Q: A tyrosine stands out at the end of a helix in this site on the bacterial regulatory protein RecX. What suits the surface around it?

The target sequence is: MGGRSAKGRGSGRGRKEHDPDEERREAKEYALLLLSYRMRSEAETRERLSRRGYAPDLIAATVLDLSRVGLLDDREFSRGWIRNRLATNPAGRRVIRLELGRKGIDAAIIDEALREIENEYDERALAMRVARKKIGQYGGLDRGIVRRRLVALLARRGFEYGVIEEVVRELLEPEQGG

The starting minibinder, 65 residues long, is: MSDKSFEKIFEEAEEYFIRRQKKLFEKFEKSTDDDDAEEALYELEENKKNFDRIQKKFKAFKKAQ

Co-folded model of the target and the binder:
Amino acid sequence: MGGRSAKGRGSGRGRKEHDPDEERREAKEYALLLLSYRMRSEAETRERLSRRGYAPDLIAATVLDLSRVGLLDDREFSRGWIRNRLATNPAGRRVIRLELGRKGIDAAIIDEALREIENEYDERALAMRVARKKIGQYGGLDRGIVRRRLVALLARRGFEYGVIEEVVRELLEPEQGG
Amino acid sequence: MSDKSFEKIFEEAEEYFIRRQKKLFEKFEKSTDDDDAEEALYELEENKKNFDRIQKKFKAFKKAQ
Repeated sequence: MGGRSAKGRGSGRGRKEHDPDEERREAKEYALLLLSYRMRSEAETRERLSRRGYAPDLIAATVLDLSRVGLLDDREFSRGWIRNRLATNPAGRRVIRLELGRKGIDAAIIDEALREIENEYDERALAMRVARKKIGQYGGLDRGIVRRRLVALLARRGFEYGVIEEVVRELLEPEQGG
Repeated sequence: MSDKSFEKIFEEAEEYFIRRQKKLFEKFEKSTDDDDAEEALYELEENKKNFDRIQKKFKAFKKAQ
């Protein structure tokens, strides 16, 4: 039933279905409601509008308008998302890249956001935080078992191998000269 | 795309966030549960951040005219 042309229908009050001006306003307001809760990616906004039943051309126009005025901004979304992600439950670059990619963020934008976070945090400090939080649960276990579990944990969290090696070494074999 | 179209989009967004702020403040005032009150305060803060961000972008847009 959505195939009616939008141009010929907007002549008076009292009509609800197939009014293209009202449908366009409704789609925009729904998108603004979504944004009032938190920042969202363009991809998420498209998906939510699609799920609400809006036509693809209207969705594209709505997302374009909001992007042009900066209400949708995948660069800002990515930076904010990464900062919150690392504060809440730290992860390494590999996992961050994977998760943002699944949110539909362009690879170039993800790489840019990851470079920005490198200036604020280093991956070693984040891996150390994750490992310290977990190591307390390994009391009484053999040191070899603890090492293997920490390596597996940090690898699953997406940390780089050299970083994992440094962190695990520091936690399990403290240096006397240092 | 004309300046009038962008300006209208900004103005509609501002009106929406202002309306949302009033609604959220009423939600906070009516809350009788600490969890509901804290949720309303979080939403008020997020809405204010969005409003401030949009105001900044709107001013930059008008300045570039």

A: We can compare each edited candidate with the working design, meaning the best binder so far. All structures and outcomes here are computed, and none is confirmed by experiment.

Q: What does the binder edit Tyr16Phe do to complex formation?

A: Complex formation is predicted to be favoured, so this becomes the working design. The starting binder has no reliable placement, whereas Phe16, on the first helix, rests against target Glu29, Leu32 and Leu33. Removing the hydroxyl plausibly suits the ring to those nonpolar leucines.

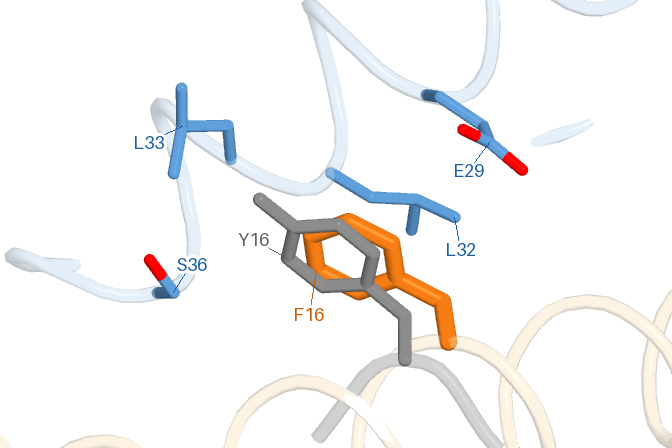
Tyr16Phe beside target Glu29, Leu32, Leu33 and Ser36, with the old side chain gray, the new one orange and target residues blue. Throughout, dashed lines are the polar contacts of just the one model drawn; the text follows the consensus of the predictions, so the two can differ.

Q: Is Glu46Thr an upgrade or a downgrade for binding?

A: A large predicted upgrade, and it is kept. On the second helix, Glu46 only grazes target Ser36 and Tyr37, while Thr46 fits against Ser36. A short, uncharged side chain may be easier to bury there. Binder Asn50 and Lys57 also gain contacts with target Leu71 and Val69 respectively, though some other packing and hydrogen bonds disappear.

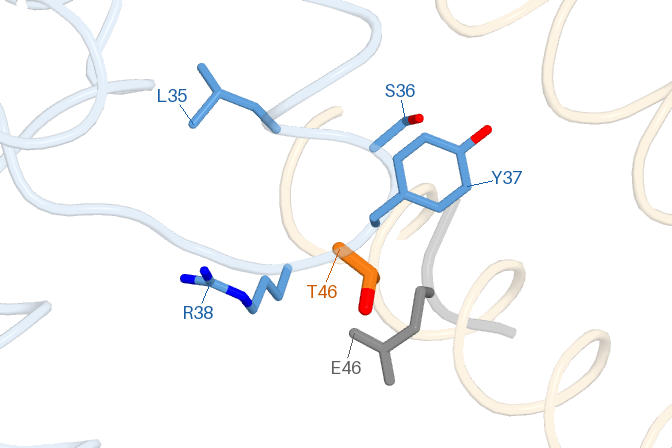
Glu46Thr with target Leu35, Ser36, Tyr37 and Arg38.

Q: Would swapping the working design for the Asn47Ser candidate improve it?

A: No, a large setback is predicted. Asn47, on the second helix, has no lasting target contact, and serine merely brushes target Ser36. Binder Phe17 leaves target Leu32 and Leu71 for Ser36, but that rearrangement alone doesn't establish the cause.

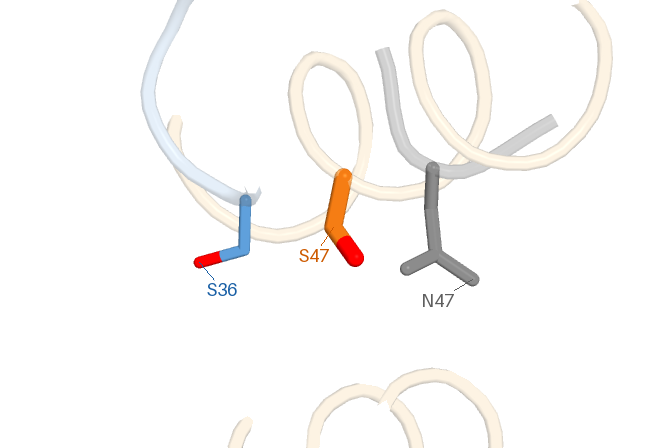
Asn47Ser with target Ser36.

Q: I only have budget for edits that improve binding. Does Ala13Val qualify?

A: It doesn't; predicted binding falls sharply. Ala13, on the first helix, lightly touches target Leu32 and Leu71. Valine packs against Leu32, but binder Thr46 loses target Ser36. The branched side chain may be too bulky here, and it also favours a helix less than alanine does.

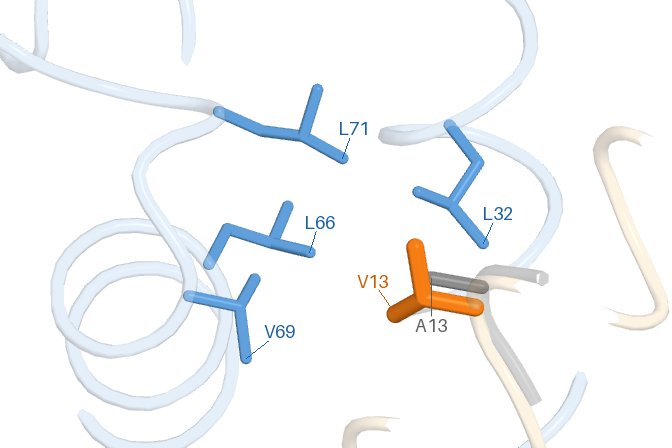
Ala13Val with target Leu32, Leu66, Val69 and Leu71.

Q: How does Arg53Lys affect complex formation?

A: It is predicted to leave it about the same, so arginine stays. Both side chains reach from the second helix to form a salt bridge with target Glu76, although lysine gives up the packing against target Met39. The shared positive charge may be what matters most.

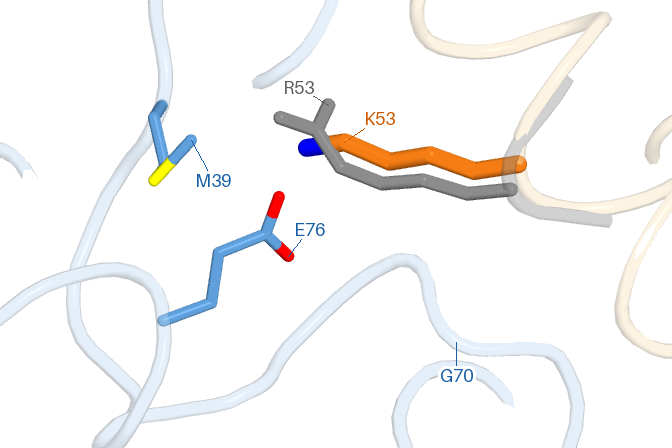
Arg53Lys with target Met39, Gly70 and Glu76.

Q: Is Ile54Val an upgrade or a downgrade?

A: A large predicted downgrade. This second-helix position still meets target Val69 and Leu71 after losing a methyl group. Elsewhere, binder Phe10 replaces Phe6 against Val69, and binder Met1 loses target Arg68. The local contacts don't explain so large a drop.

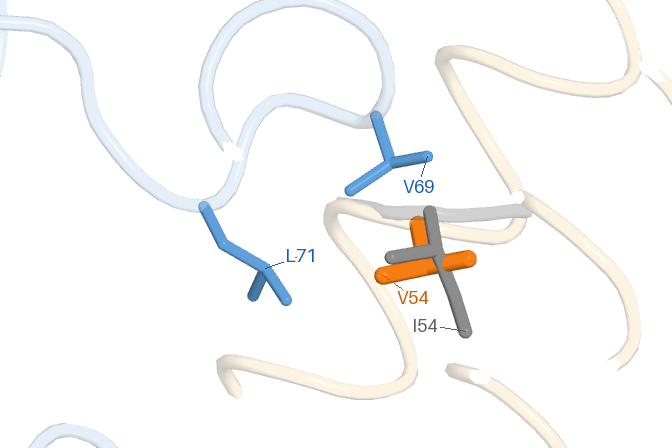
Ile54Val with target Val69 and Leu71.

Q: Would a candidate combining Met1Glu, Lys8Glu and Arg20Phe improve on the working design?

A: No, it is a large predicted setback, with no dependable placement on the target. In the working design, Met1 at the binder's tip touches target Arg68. On the first helix, Lys8 lies near the like charge of target Arg24, and Arg20 packs against and hydrogen-bonds to target Ser36. Phenylalanine cannot make that bond, but the blame can't be assigned to one edit.

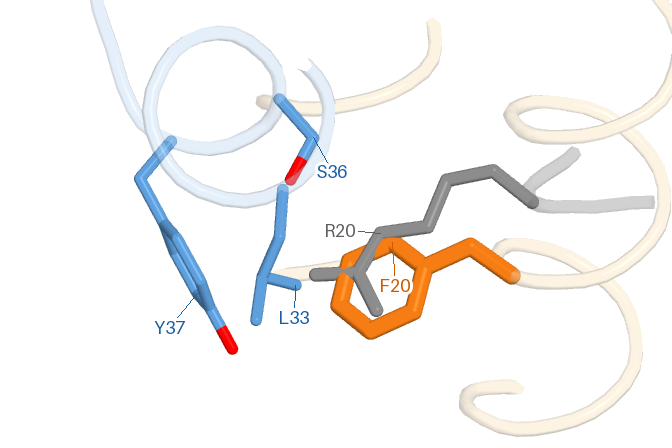
Arg20Phe with target Leu33, Ser36 and Tyr37.

Q: Does Glu14Met earn a place in my budget?

A: It doesn't; modelled binding goes far down. Neither side chain at this first-helix position keeps a target contact. Binder Phe6, Thr46 and Arg53 lose packing against target Val69, Ser36 and Met39 respectively, while other contacts form. The effect appears indirect, and its cause is unclear.

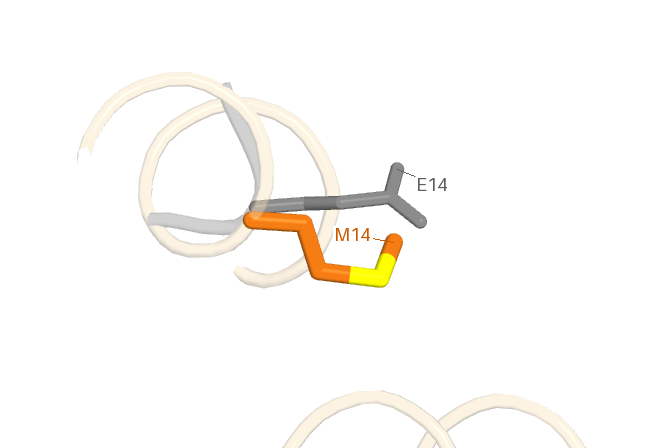
Glu14Met, with no target residue near enough to draw.

Q: What is the outcome of Leu41Met for complex formation?

A: It is predicted to be essentially unaffected, and Leu41 stays. One hydrophobic side chain replaces another on the second helix, and neither steadily engages the target, which fits a neutral result.

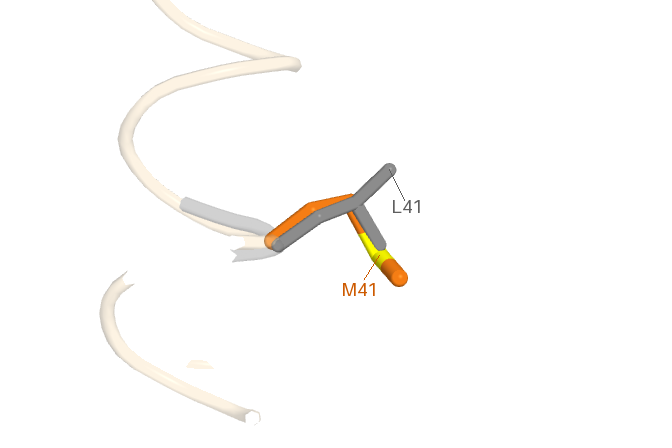
Leu41Met, with no target residue near enough to draw.

Q: Is Glu12Lys a step up or down for binding?

A: A long step down in the prediction. Glu12, on the first helix, forms salt bridges with target Arg24 and Lys28. Lysine instead lies against target Glu29 and Leu32, and the binder shifts, taking its Ile9 away from target Asp65 and Val69. Reversing the charge probably turns an attraction into a repulsion.

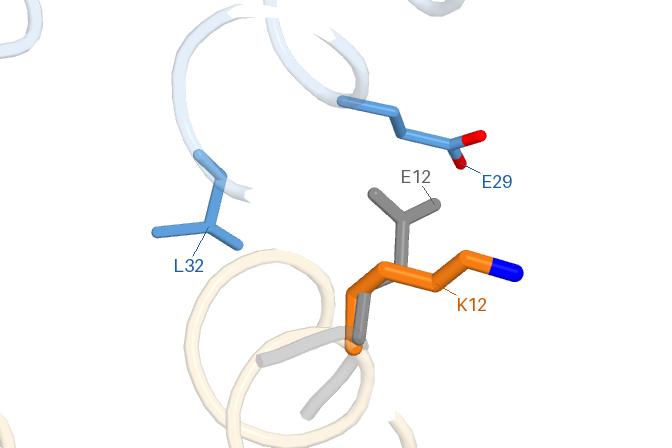
Glu12Lys with target Glu29 and Leu32, the old binder overlaid on the new pose.

Q: Would switching to Ser5Glu be an improvement?

A: No, a large setback is expected. Ser5, early in the first helix, skims target Arg68. Glutamate could in principle pair with that arginine, yet it makes no stable target contact, and binder Arg53 loses target Met39. Placing opposite charges near each other doesn't guarantee a salt bridge.

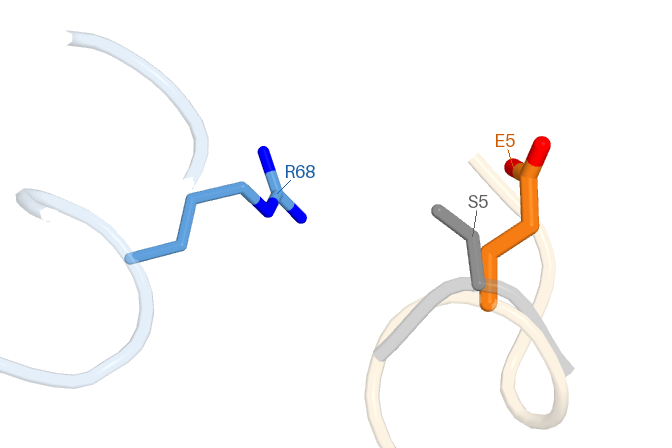
Ser5Glu with target Arg68.

Q: Do Ile9Val, Arg20Lys and Ile54Val together qualify for my budget?

A: They don't; predicted binding drops steeply, and the binder's placement becomes uncertain. All three shorten side chains that touch the target: Ile9 on the first helix meets target Asp65 and Val69, Arg20 meets target Ser36, and Ile54 meets target Val69 and Leu71. Conservative edits may add up, though their separate shares are unknown.

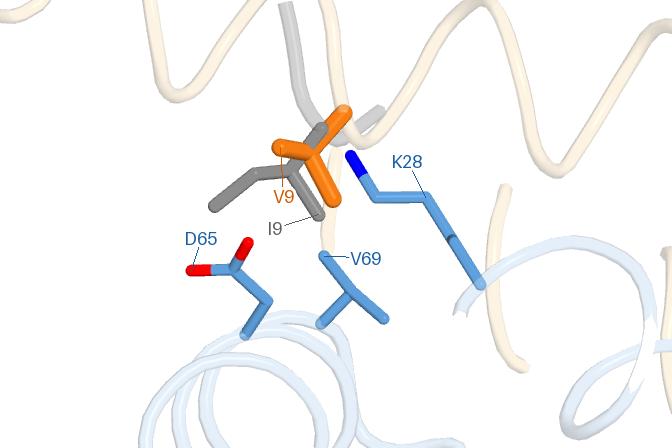
Ile9Val with target Lys28, Asp65 and Val69.

Q: What do Ala13Arg, Glu43Lys and Arg53Tyr together do to complex formation?

A: It is predicted to be strongly disfavoured, and no convincing arrangement emerges. The edits put a long, charged side chain near target Leu32 and Leu71, reverse a second-helix charge lying against target Tyr37, and remove the salt bridge to target Glu76. Any of these could contribute.

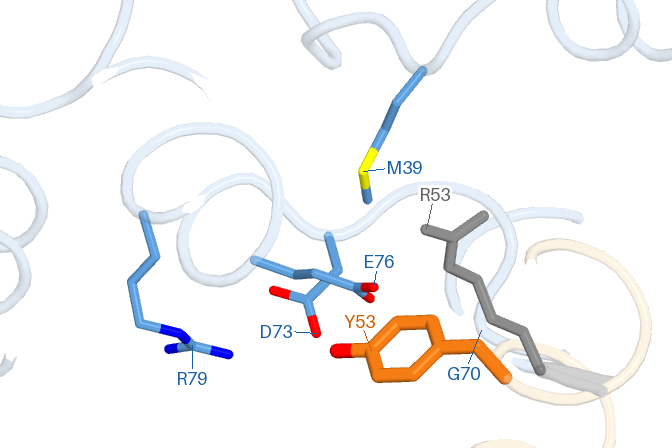
Arg53Tyr overlaid on the earlier design's pose, with target Met39, Gly70, Asp73, Glu76 and Arg79.

Q: Is the candidate with Phe6Met, Glu12Ala and Glu43Lys an upgrade or a downgrade?

A: A large predicted downgrade. Phe6, on the first helix, contacts target Arg68 and Val69, while methionine keeps only Arg68. Ala12 cannot form the salt bridges to target Arg24 and Lys28, and Lys43 loses the contact with target Tyr37. Lost charge pairing would fit the Glu12Lys result, but it isn't isolated here.

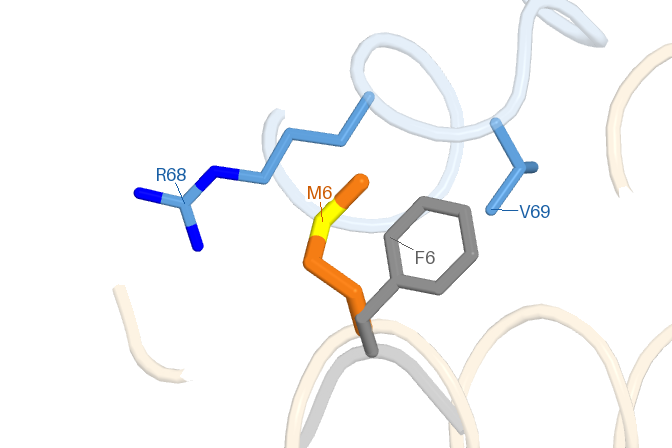
Phe6Met with target Arg68 and Val69.

Q: Would adopting Phe6Glu, Asn47Ser and Ile54Val together improve the working design?

A: Yes, an improvement is predicted, and all three are carried forward. Glu6 keeps the contact with target Val69 but not Arg68, Ser47 grazes target Ser36, and Val54 retains only target Leu71. Binder Ser5 now hydrogen-bonds to Arg68, and binder Phe10 and Ala13 settle against target Val69 and Leu32 respectively, while binder Met1 and Phe17 give up earlier contacts.

Asn47Ser and Ile54Val each fare far worse alone, so their effects seem to depend on context. Glu6 may suit the positive charge of Arg68 nearby, but the gain belongs to the combination.

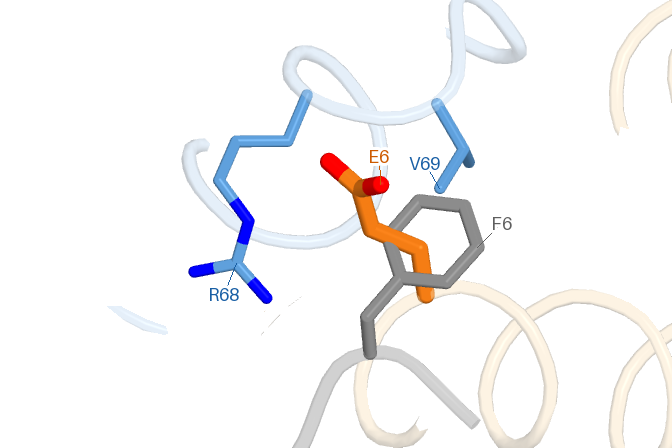
Phe6Glu with target Arg68 and Val69.

Q: Does Phe51Leu qualify as an edit that improves binding?

A: It doesn't; predicted binding goes down. Neither residue at this second-helix position holds a target contact. Binder Phe17 regains target Leu32 and Leu71, but binder Ser5, Glu6 and Ala13 lose their contacts. The larger ring may help position the binder's helices against each other.

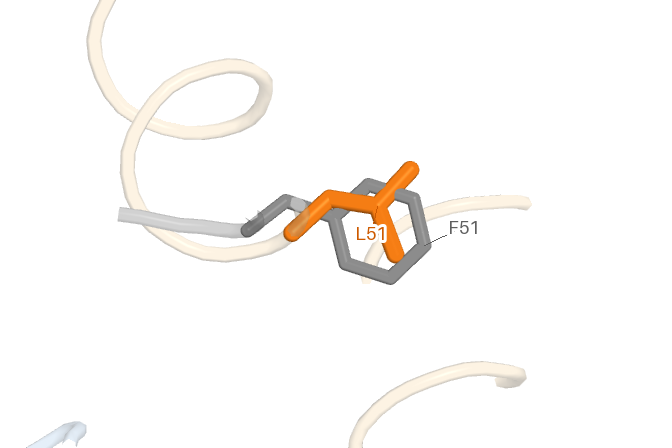
Phe51Leu, with the old binder overlaid on the new pose and no target residue near enough to draw.

Q: Which design comes out best overall?

A: The one carrying Phe6Glu, Tyr16Phe, Glu46Thr, Asn47Ser and Ile54Val. It is predicted to bind far better than the start, with a confidently modelled interface.

Its sequence is: MSDKSEEKIFEEAEEFFIRRQKKLFEKFEKSTDDDDAEEALYELETSKKNFDRVQKKFKAFKKAQ

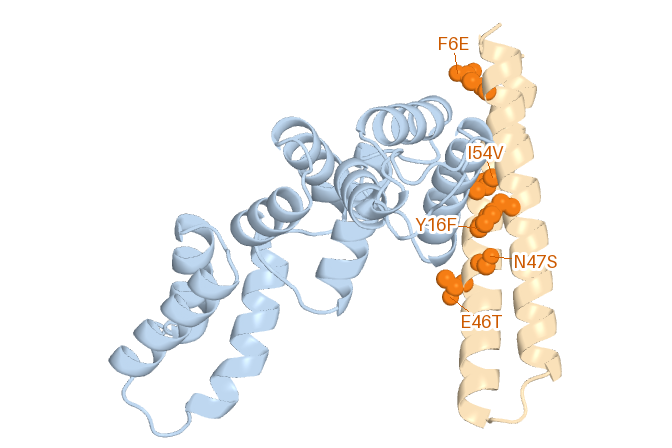
The final complex, with the target pale blue, the binder pale orange and side chains that differ from the start as orange spheres.

Q: So what does this target want from a binder?

A: The predictions favour a nonpolar centre. Binder Phe16 and a small Ala13 cover target Leu32, with Phe16 also reaching Leu33. Binder Ile9 and Phe10 cover target Val69, and Val54 meets target Leu71.

Around target Ser36 and Tyr37, they favour hydrogen bonding from binder Arg20, Glu43 and Asn50, with compact threonine rather than glutamate at position 46. At the rim, they favour complementary charges: binder Glu12 with target Lys28, binder Arg19 with target Glu29, and binder Arg53 and Lys57 with target Glu76. A small polar Ser5 on the binder suits target Arg68.

They argue against reversing the charge at binder position 12, adding bulk at 13 or placing glutamate at 5. They also discourage treating binder Glu14 and Phe51 as free to change just because they lack target contacts, and they support Ser47 and Val54 only as a set with Glu6.